Side-chain edits to a nanobody against a Microbacteriaceae RbsD or FucU transport protein

An arginine in a helix marked this site on the RbsD or FucU transport protein from Microbacteriaceae, offering a binder both a charged tip and a long aliphatic stem. Around it lay hydrophobic side chains, and beyond them a polar stretch of mixed charge.

Target sequence: MTLKNVHPLLSGELLLALDHLGHGDALVVVDRNYPAYTSGAPVVRLDSHSREAAEAILSVFPLDATGVPMLVMEAPSQPDRSAPTMRDVGAIARRIEGRDIEIVQLERHAFYDRAQSARLVILTRESEPYSDLIWIKGVVA

Starting nanobody sequence: QLQLVESGGGLVQAGGSMRLSCAASRNYVIFAMGWHRQAPGKQRELVAKIYDDYTGYADSVKGRFTISRDNTKNTVYLQMNSLKVEDTAVYYCAAIDLETAELYWGQGTQVTVSS

The predicted pose of the binder on its target:
């Protein structure tokens, strides 16, 4: 990216794709092993891990304030069934939004079913298993 | 709107069993359901979750608690066996609408485990 005040990961393609989502539309951001191409939604590949992807995306993508803005996939083998990357991304989201963010952990099949109606899939290089999330787009204040 | 009404709580001796029920006001097929609990002075924590026939449990209750559902009654159950004093809490039923991302909570039911 050759623009001022834009995170280097935000290509013109990614910015356009994010802008096309309306209020209430779902964005899915997933790890390298996720079946990203099965829903038919556009897929944008990011050459980054989940934490940096979150910094970049949330610098421009507003999170919904009327419902649960962030849903994460459970990691059954982890303490509290919580992937460390998703805990860290949750902290990033709260910091950038400047508020407490409700985060709901979904069982894997519930996650897939919700993800089927997402408008955009971001495929990262994240290697930690179960590093998959859904963000619900809000409005710019 | 979805209304959730918990029942079945009360006083039980350690080692005992109790079943909680959560009646939903309408069909919840598109909802992911769960039980949470909050002990005095602690944060609310997930206990068990269910979507379709898929379940998940907190480590602290695995093997002792079982979540289940009866779709004909729009009711989710939490069977609690081998209860411990540390299981004492207010138990909340929760549901998330997978289409809208709206989160619904019941009013809670008190479970008290005496030694």
């Amino acid at each position: 990216m050759t623009l001022k005040n834009v995170h280097p990961l935000l290509s013109g393609e990614l910015l356009l794709a994010l802008d096309h989502l309306g209020h209430g539309d779902a964005l899915v951001v997933v790890d390298r092993n996720y079946p990203a191409y099965t829903s038919g939604a556009p897929v944008v590949r990011l050459d980054s891990h989940s934490r940096e992807a979150a910094e970049a995306i949330l610098s421009v993508f507003p999170l919904d304030a009327t419902g649960v803005p962030m849903l994460v996939m459970e990691a059954p083998s982890q303490p509290d069934r919580s992937a460390p990357t998703m805990r860290d991304v949750g902290a990033i989201a709260r910091r950038i939004e400047g508020r407490d963010i409700e985060i709901v952990q979904l069982e894997r099949h519930a996650f897939y079913d919700r993800a089927q109606s997402a408008r955009l899939v971001i495929l990262t290089r994240e290697s930690e298993p179960y590093s998959d999330l859904i963000w619900i787009k809000g409005v710019v204040a | 709107q979805l209304q959730l009404v918990e029942s079945g709580g009360g006083l039980v001796q350690a080692g005992g069993s109790m079943r909680l029920s959560c009646a939903a006001s309408r069909n919840y097929v598109i909802f992911a359901m769960g039980w949470h609990r909050q002990a005095p002075g602690k944060q609310r924590e997930l206990v068990a979750k269910i979507y379709d026939d898929y379940t998940g449990y907190a480590d602290s209750v695995k093997g002792r608690f079982t979540i289940s559902r009866d779709n004909t009654k729009n009711t989710v159950y939490l069977q609690m066996n081998s209860l411990k004093v540390e299981d004492t809490a207010v138990y909340y039923c929760a549901a998330i609408d997978l289409e809208t991302a709206e989160l619904y909570w019941g009013q809670g039911t008190q479970v008290t485990v005496s030694s």

Every structure and every judgment about binding here came from computation, not experiment. Residues were numbered sequentially along each chain, without an antibody numbering scheme. Each variant was compared with the parent sequence, meaning the best design at that point.

The first variant changed tyrosine 54 to histidine in CDR2 and leucine 98 to lysine in CDR3. Tyr54 had rested against the target's Glu107 and His109, while Leu98 had touched the target's Leu106 and Ala110 and made a backbone hydrogen bond to its Arg114. The pair was computed to be unfavorable. No reliable binding arrangement emerged, so the new contacts were unknown. A lysine may have been ill suited to a hydrophobic patch beside an arginine.

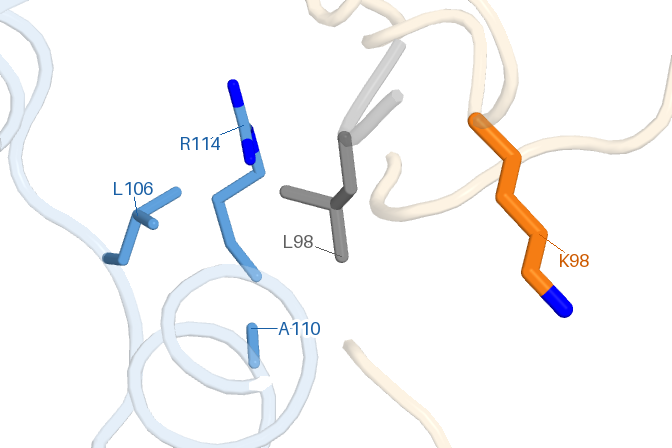
Leucine 98 to lysine, overlaid on the parent's pose near target Leu106, Ala110 and Arg114, with the old side chain gray, the new one orange and target residues blue. Throughout, dashed lines are the polar contacts of just the one model drawn; some don't hold up in repeat predictions, and the text doesn't count them.

Lysine 49 to tyrosine in CDR2 came with alanine 101 to asparagine in CDR3. On the target, Lys49 had formed a salt bridge with Glu74, hydrogen-bonded to Gln105 and touched Glu107, close to the like charge of Arg81. Ala101 had lain against target Val68, their backbones joined by a hydrogen bond. This variant was computed to be unfavorable and could not be placed with confidence. Either a rigid ring at 49 or a polar amide beside the valine could have been responsible.

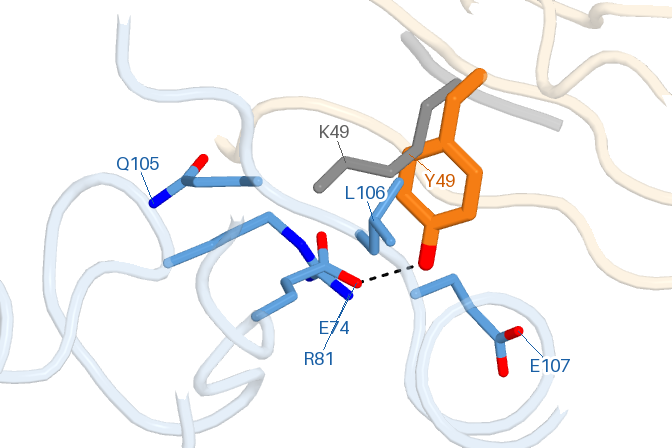
Lysine 49 to tyrosine, with target Glu74, Arg81, Gln105 and Glu107.

Another variant combined tyrosine 54 to tryptophan with leucine 98 to aspartate, altering the ring beside target Glu107 and His109 and the side chain covering target Leu106 and Ala110. It was computed to be unfavorable, with no dependable model of the complex. Aspartate is costly to remove from water, which may have mattered here, though the larger ring could also have fitted poorly.

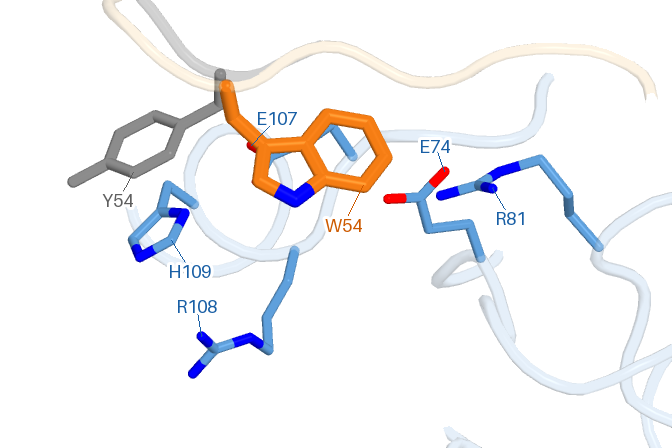
Tyrosine 54 to tryptophan, overlaid on the parent's pose near target Glu107, Arg108 and His109.

Lysine 49 to glutamine was paired with tyrosine 51 to glutamate, both in CDR2. Lys49 had supplied the salt bridge to target Glu74, and Tyr51 had lain along the target helix at His109, Ala110 and Asp113, hydrogen-bonding to the aspartate. Together the edits were computed to be unfavorable. The binding geometry was uncertain, but glutamate would plausibly have been repelled by the aspartate that had partnered the tyrosine.

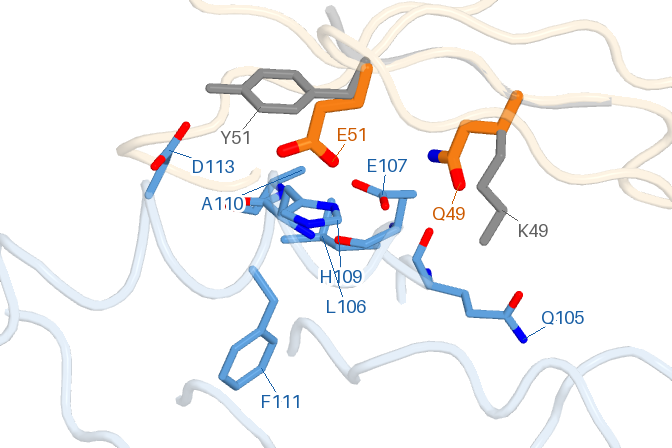
Tyrosine 51 to glutamate and lysine 49 to glutamine, overlaid on the parent's pose near target Gln105, Glu107, His109 and Asp113.

Next came tyrosine 54 to serine and, in CDR3, glutamate 99 to lysine. Tyr54 had covered target Glu107 and His109, whereas Glu99 had only grazed target Arg114. The result was computed to be unfavorable, and the nanobody had no clear placement. Serine probably left the ring's surface uncovered, and the charge reversal may have added repulsion from the arginine.

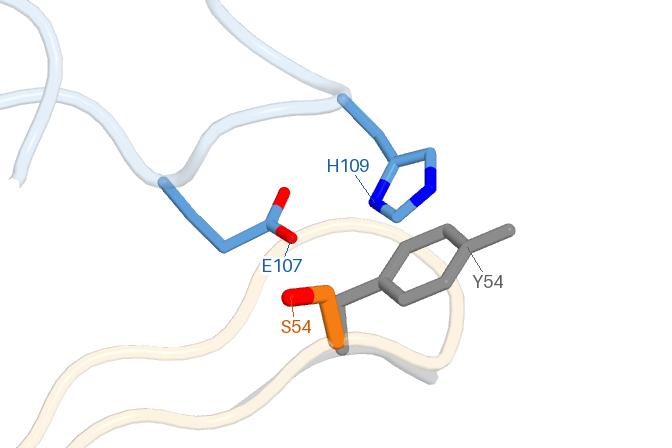
Tyrosine 54 to serine, overlaid on the parent's pose near target Glu107 and His109.

Tyrosine 57 to phenylalanine in CDR2 was tried with leucine 98 to aspartate. Tyr57 had made only slight contact with Arg81 in a target loop, while Leu98 had sat on target Leu106 and Ala110. This combination was computed to be unfavorable and gave no trustworthy pose. Every charged replacement of Leu98 had now accompanied a decline, suggesting a need for a nonpolar side chain, although none was tested alone.

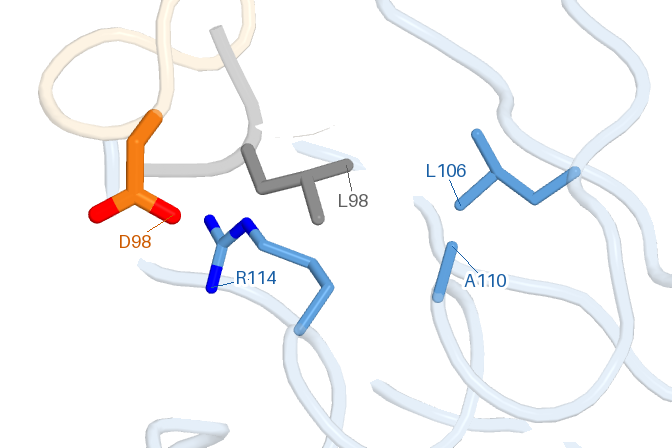
Leucine 98 to aspartate, overlaid on the parent's pose near target Leu106, Ala110 and Arg114.

Tyrosine 57 to phenylalanine was then tried with alanine 101 to leucine. The tyrosine had brushed target Arg81, and the alanine had met only target Val68. The variant was computed to be strongly favorable and became the parent sequence, carrying both edits forward. Leu101 kept the backbone hydrogen bond to Val68 and reached the target's Leu71, Arg114 and Ile136. Phe57 made a backbone hydrogen bond to target Arg81, while the nanobody's Glu45 came near the like charge of target Asp80. Leucine probably filled a hydrophobic recess that alanine could not reach, though the gain belonged to the pair. Since phenylalanine was accepted here, Asp98 looked the likelier cause of the preceding decline.

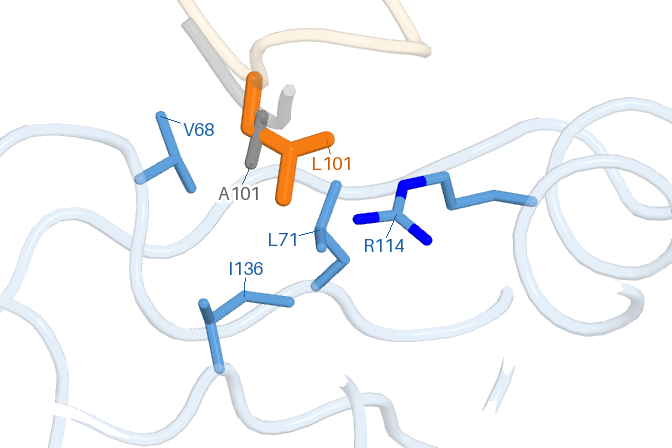
Alanine 101 to leucine, with target Val68, Leu71, Arg114 and Ile136.

Lysine 49 to methionine was combined with glutamate 102 to arginine in CDR3. Lys49 had still engaged the target's Glu74, Gln105 and Glu107 near its Arg81, and the nanobody's Glu102 had lacked any lasting contact. Computed to be favorable by a wide margin, both edits passed into the parent sequence. Met49 lay against target Glu74 and Glu107 without the salt bridge or hydrogen bond, and Arg102 found no steady partner. Elsewhere, framework Leu46 met target Arg81, Tyr51 reached target Glu107, and framework Asp59 formed a hydrogen bond with target Pro79, backbone to backbone. The nanobody's Glu45 was no longer close to target Asp80.

Methionine may have relieved repulsion from target Arg81 while keeping a long, flexible chain. Tyrosine and glutamine had also removed the charge, so either their chemistry or their companion edits presumably outweighed that relief. The contacts offered no role for Arg102, but a longer-range electrostatic contribution remained possible.

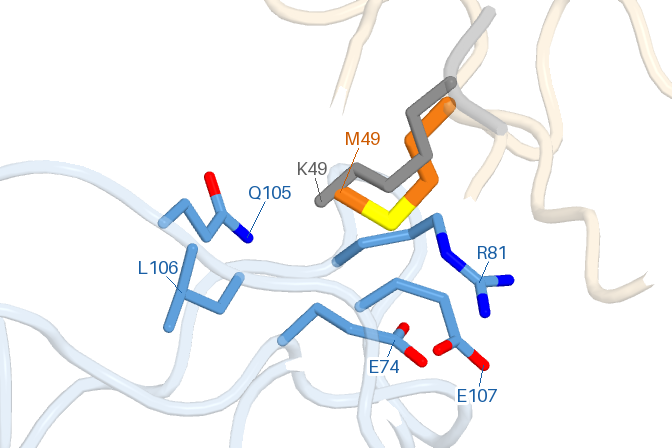
Lysine 49 to methionine, with target Glu74, Arg81, Gln105 and Glu107.

Alanine 32 to isoleucine in CDR1 accompanied glycine 56 to glutamine in CDR2. Ala32 had lightly touched target Leu106 and Ala110, and Gly56 had skimmed target Arg81. The pair was computed to be strongly unfavorable, leaving no credible complex to inspect. These small residues may have occupied places with little spare room.

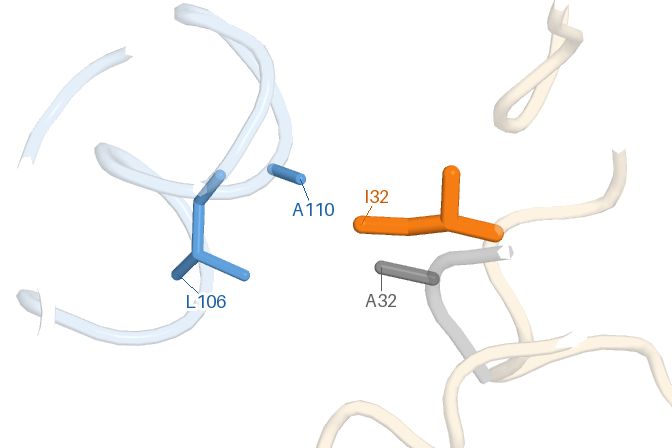
Alanine 32 to isoleucine, with target Leu106 and Ala110.

Within CDR3, isoleucine 96 to methionine was joined by leucine 101 to phenylalanine. Ile96 had pressed against target Val68 and Val104, and Leu101 against target Leu71, Arg114 and Ile136. This variant was computed to be markedly unfavorable, and its pose was unresolved. Both edits preserved hydrophobic character, which suggested that shape mattered at one or both positions.

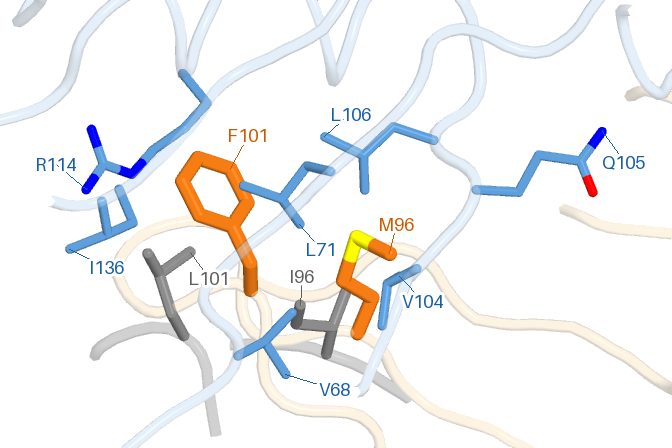
Leucine 101 to phenylalanine and isoleucine 96 to methionine, overlaid on the parent's pose near target Val68, Leu71, Val104 and Ile136.

Leucine 98 to proline and leucine 101 to serine replaced two residues that had each contacted target Arg114 and neighboring hydrophobic side chains. The change was computed to be highly unfavorable. No firm contacts could be assigned, but proline may have distorted CDR3, and serine offered little to a nonpolar recess.

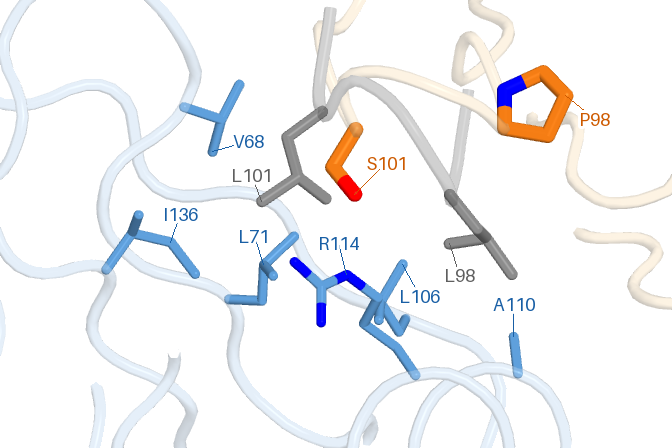
Leucine 101 to serine and leucine 98 to proline, overlaid on the parent's pose near target Leu71, Leu106, Arg114 and Ile136.

A further variant carried tyrosine 51 to leucine and leucine 101 to tyrosine. Tyr51 had spanned the target's Glu107, His109, Ala110 and Asp113, and Leu101 had nestled by its Leu71 and Ile136. The exchange was computed to be strongly unfavorable, without a convincing pose. Leucine could not supply the hydroxyl for a hydrogen bond at 51, and tyrosine was perhaps too bulky at 101.

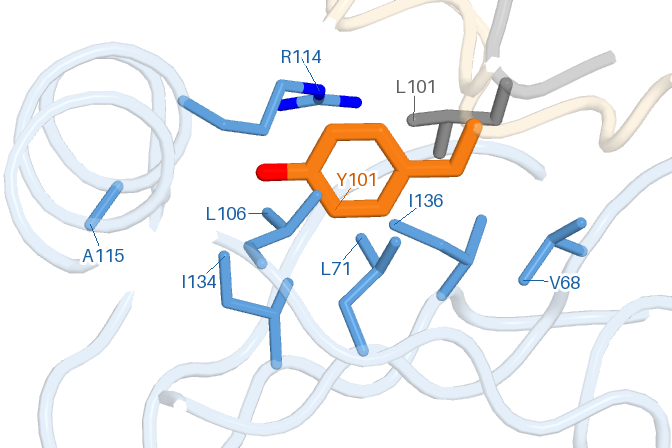
Leucine 101 to tyrosine, overlaid on the parent's pose near target Val68, Leu71, Arg114 and Ile136.

Glycine 56 to tyrosine and alanine 58 to aspartate altered the edge of the interface in CDR2. Both old residues had grazed target Arg81, and Ala58 had also brushed target Pro79. These edits were computed to be unfavorable by a large margin, and the placement became uncertain. Such faint contacts explained little, although both replacements tried for Gly56 had added bulk and restricted the backbone.

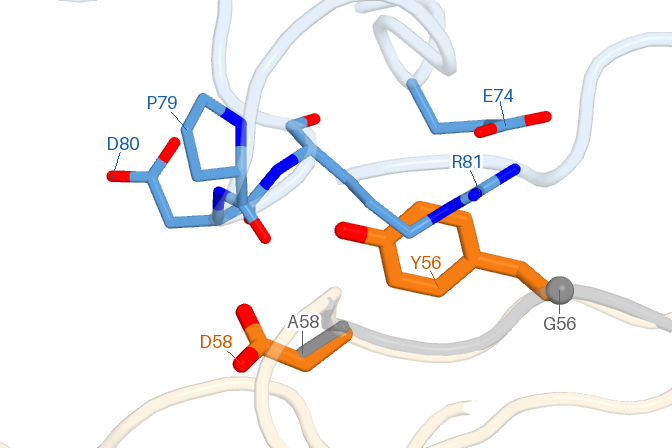
Glycine 56 to tyrosine and alanine 58 to aspartate, overlaid on the parent's pose near target Pro79, Asp80 and Arg81.

Tyrosine 51 to phenylalanine came with leucine 101 to alanine. The tyrosine had hydrogen-bonded to target Asp113, and the leucine had reached target Leu71, Arg114 and Ile136. The variant was computed to be sharply unfavorable and had no reliable geometry. The missing hydroxyl, the emptied recess or both could have accounted for this.

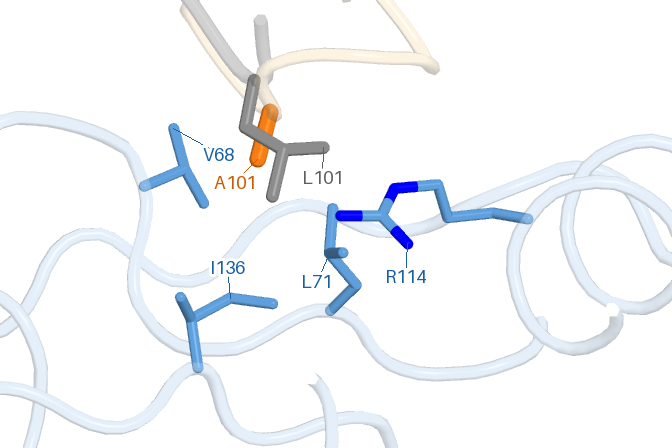
Leucine 101 to alanine, overlaid on the parent's pose near target Val68, Leu71, Arg114 and Ile136.

Tyrosine 51 to methionine was paired with leucine 103 to lysine in CDR3. Tyr51 had lain on the target helix, and Leu103 against the target's Glu102 and Val104. Computed to be strongly unfavorable, the variant yielded no clear contacts. Any attraction between lysine and the target glutamate apparently failed to offset losing the ring or the leucine's nonpolar contact.

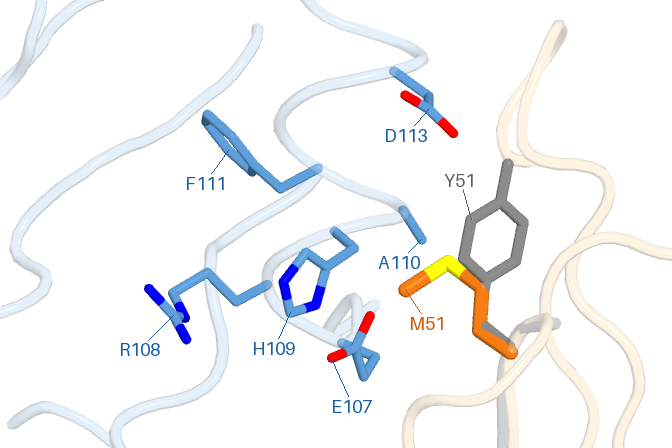
Tyrosine 51 to methionine, overlaid on the parent's pose near target Glu107, His109, Ala110 and Asp113.

Methionine 49 to lysine was combined with tyrosine 51 to phenylalanine. Met49 had rested on target Glu74 and Glu107, beside Tyr51 and its hydrogen bond to target Asp113. The pair was computed to be highly unfavorable, with no well-defined complex. Renewed repulsion from target Arg81 and the lost hydrogen bond were both plausible causes and could not be separated.

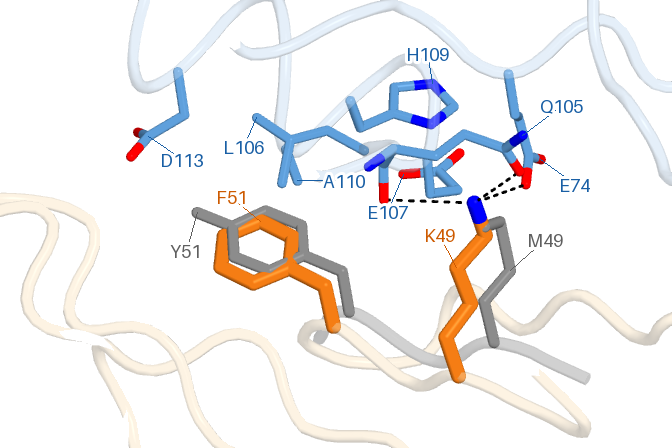
Tyrosine 51 to phenylalanine and methionine 49 to lysine, with target Glu74, Glu107, His109 and Asp113.

The best design carried lysine 49 to methionine, tyrosine 57 to phenylalanine, alanine 101 to leucine and glutamate 102 to arginine. It was computed to be far more favorable than the start, and its interface was predicted with confidence.

Final nanobody sequence: QLQLVESGGGLVQAGGSMRLSCAASRNYVIFAMGWHRQAPGKQRELVAMIYDDYTGFADSVKGRFTISRDNTKNTVYLQMNSLKVEDTAVYYCAAIDLETLRLYWGQGTQVTVSS

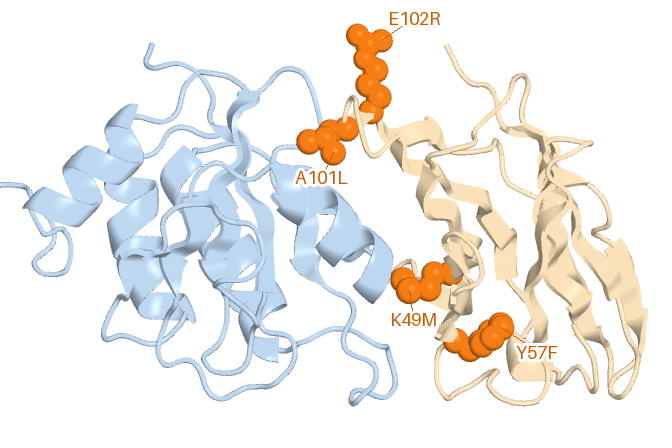
The whole final complex, with the target pale blue, the nanobody pale orange and side chains that differ from the start as orange spheres.

On the target's hydrophobic surface, the predictions favored branched aliphatic side chains in CDR3. Ile96 and Leu103 shared target Val104, Leu98 covered target Leu106 and Ala110, and Leu101 reached target Leu71, Arg114 and Ile136 while pairing its backbone with that of target Val68. In CDR2 they favored tyrosines at 51 and 54 against target Glu107 and His109, with Tyr51 hydrogen-bonded to target Asp113, and a neutral, flexible methionine at 49. The nanobody's Leu46, Phe57 and Asp59 completed the modelled interface along the target loop bearing Pro79 and Arg81.

The predictions went against variants with charge at nanobody positions 98 or 103, small, polar or aromatic residues at 101, replacements for Tyr51 or Tyr54, or added bulk at 32 and 56. They also preferred the design with Met49 to those offering a lysine to target Glu74. Because every edit came with a companion, each of these single-position preferences remained an inference.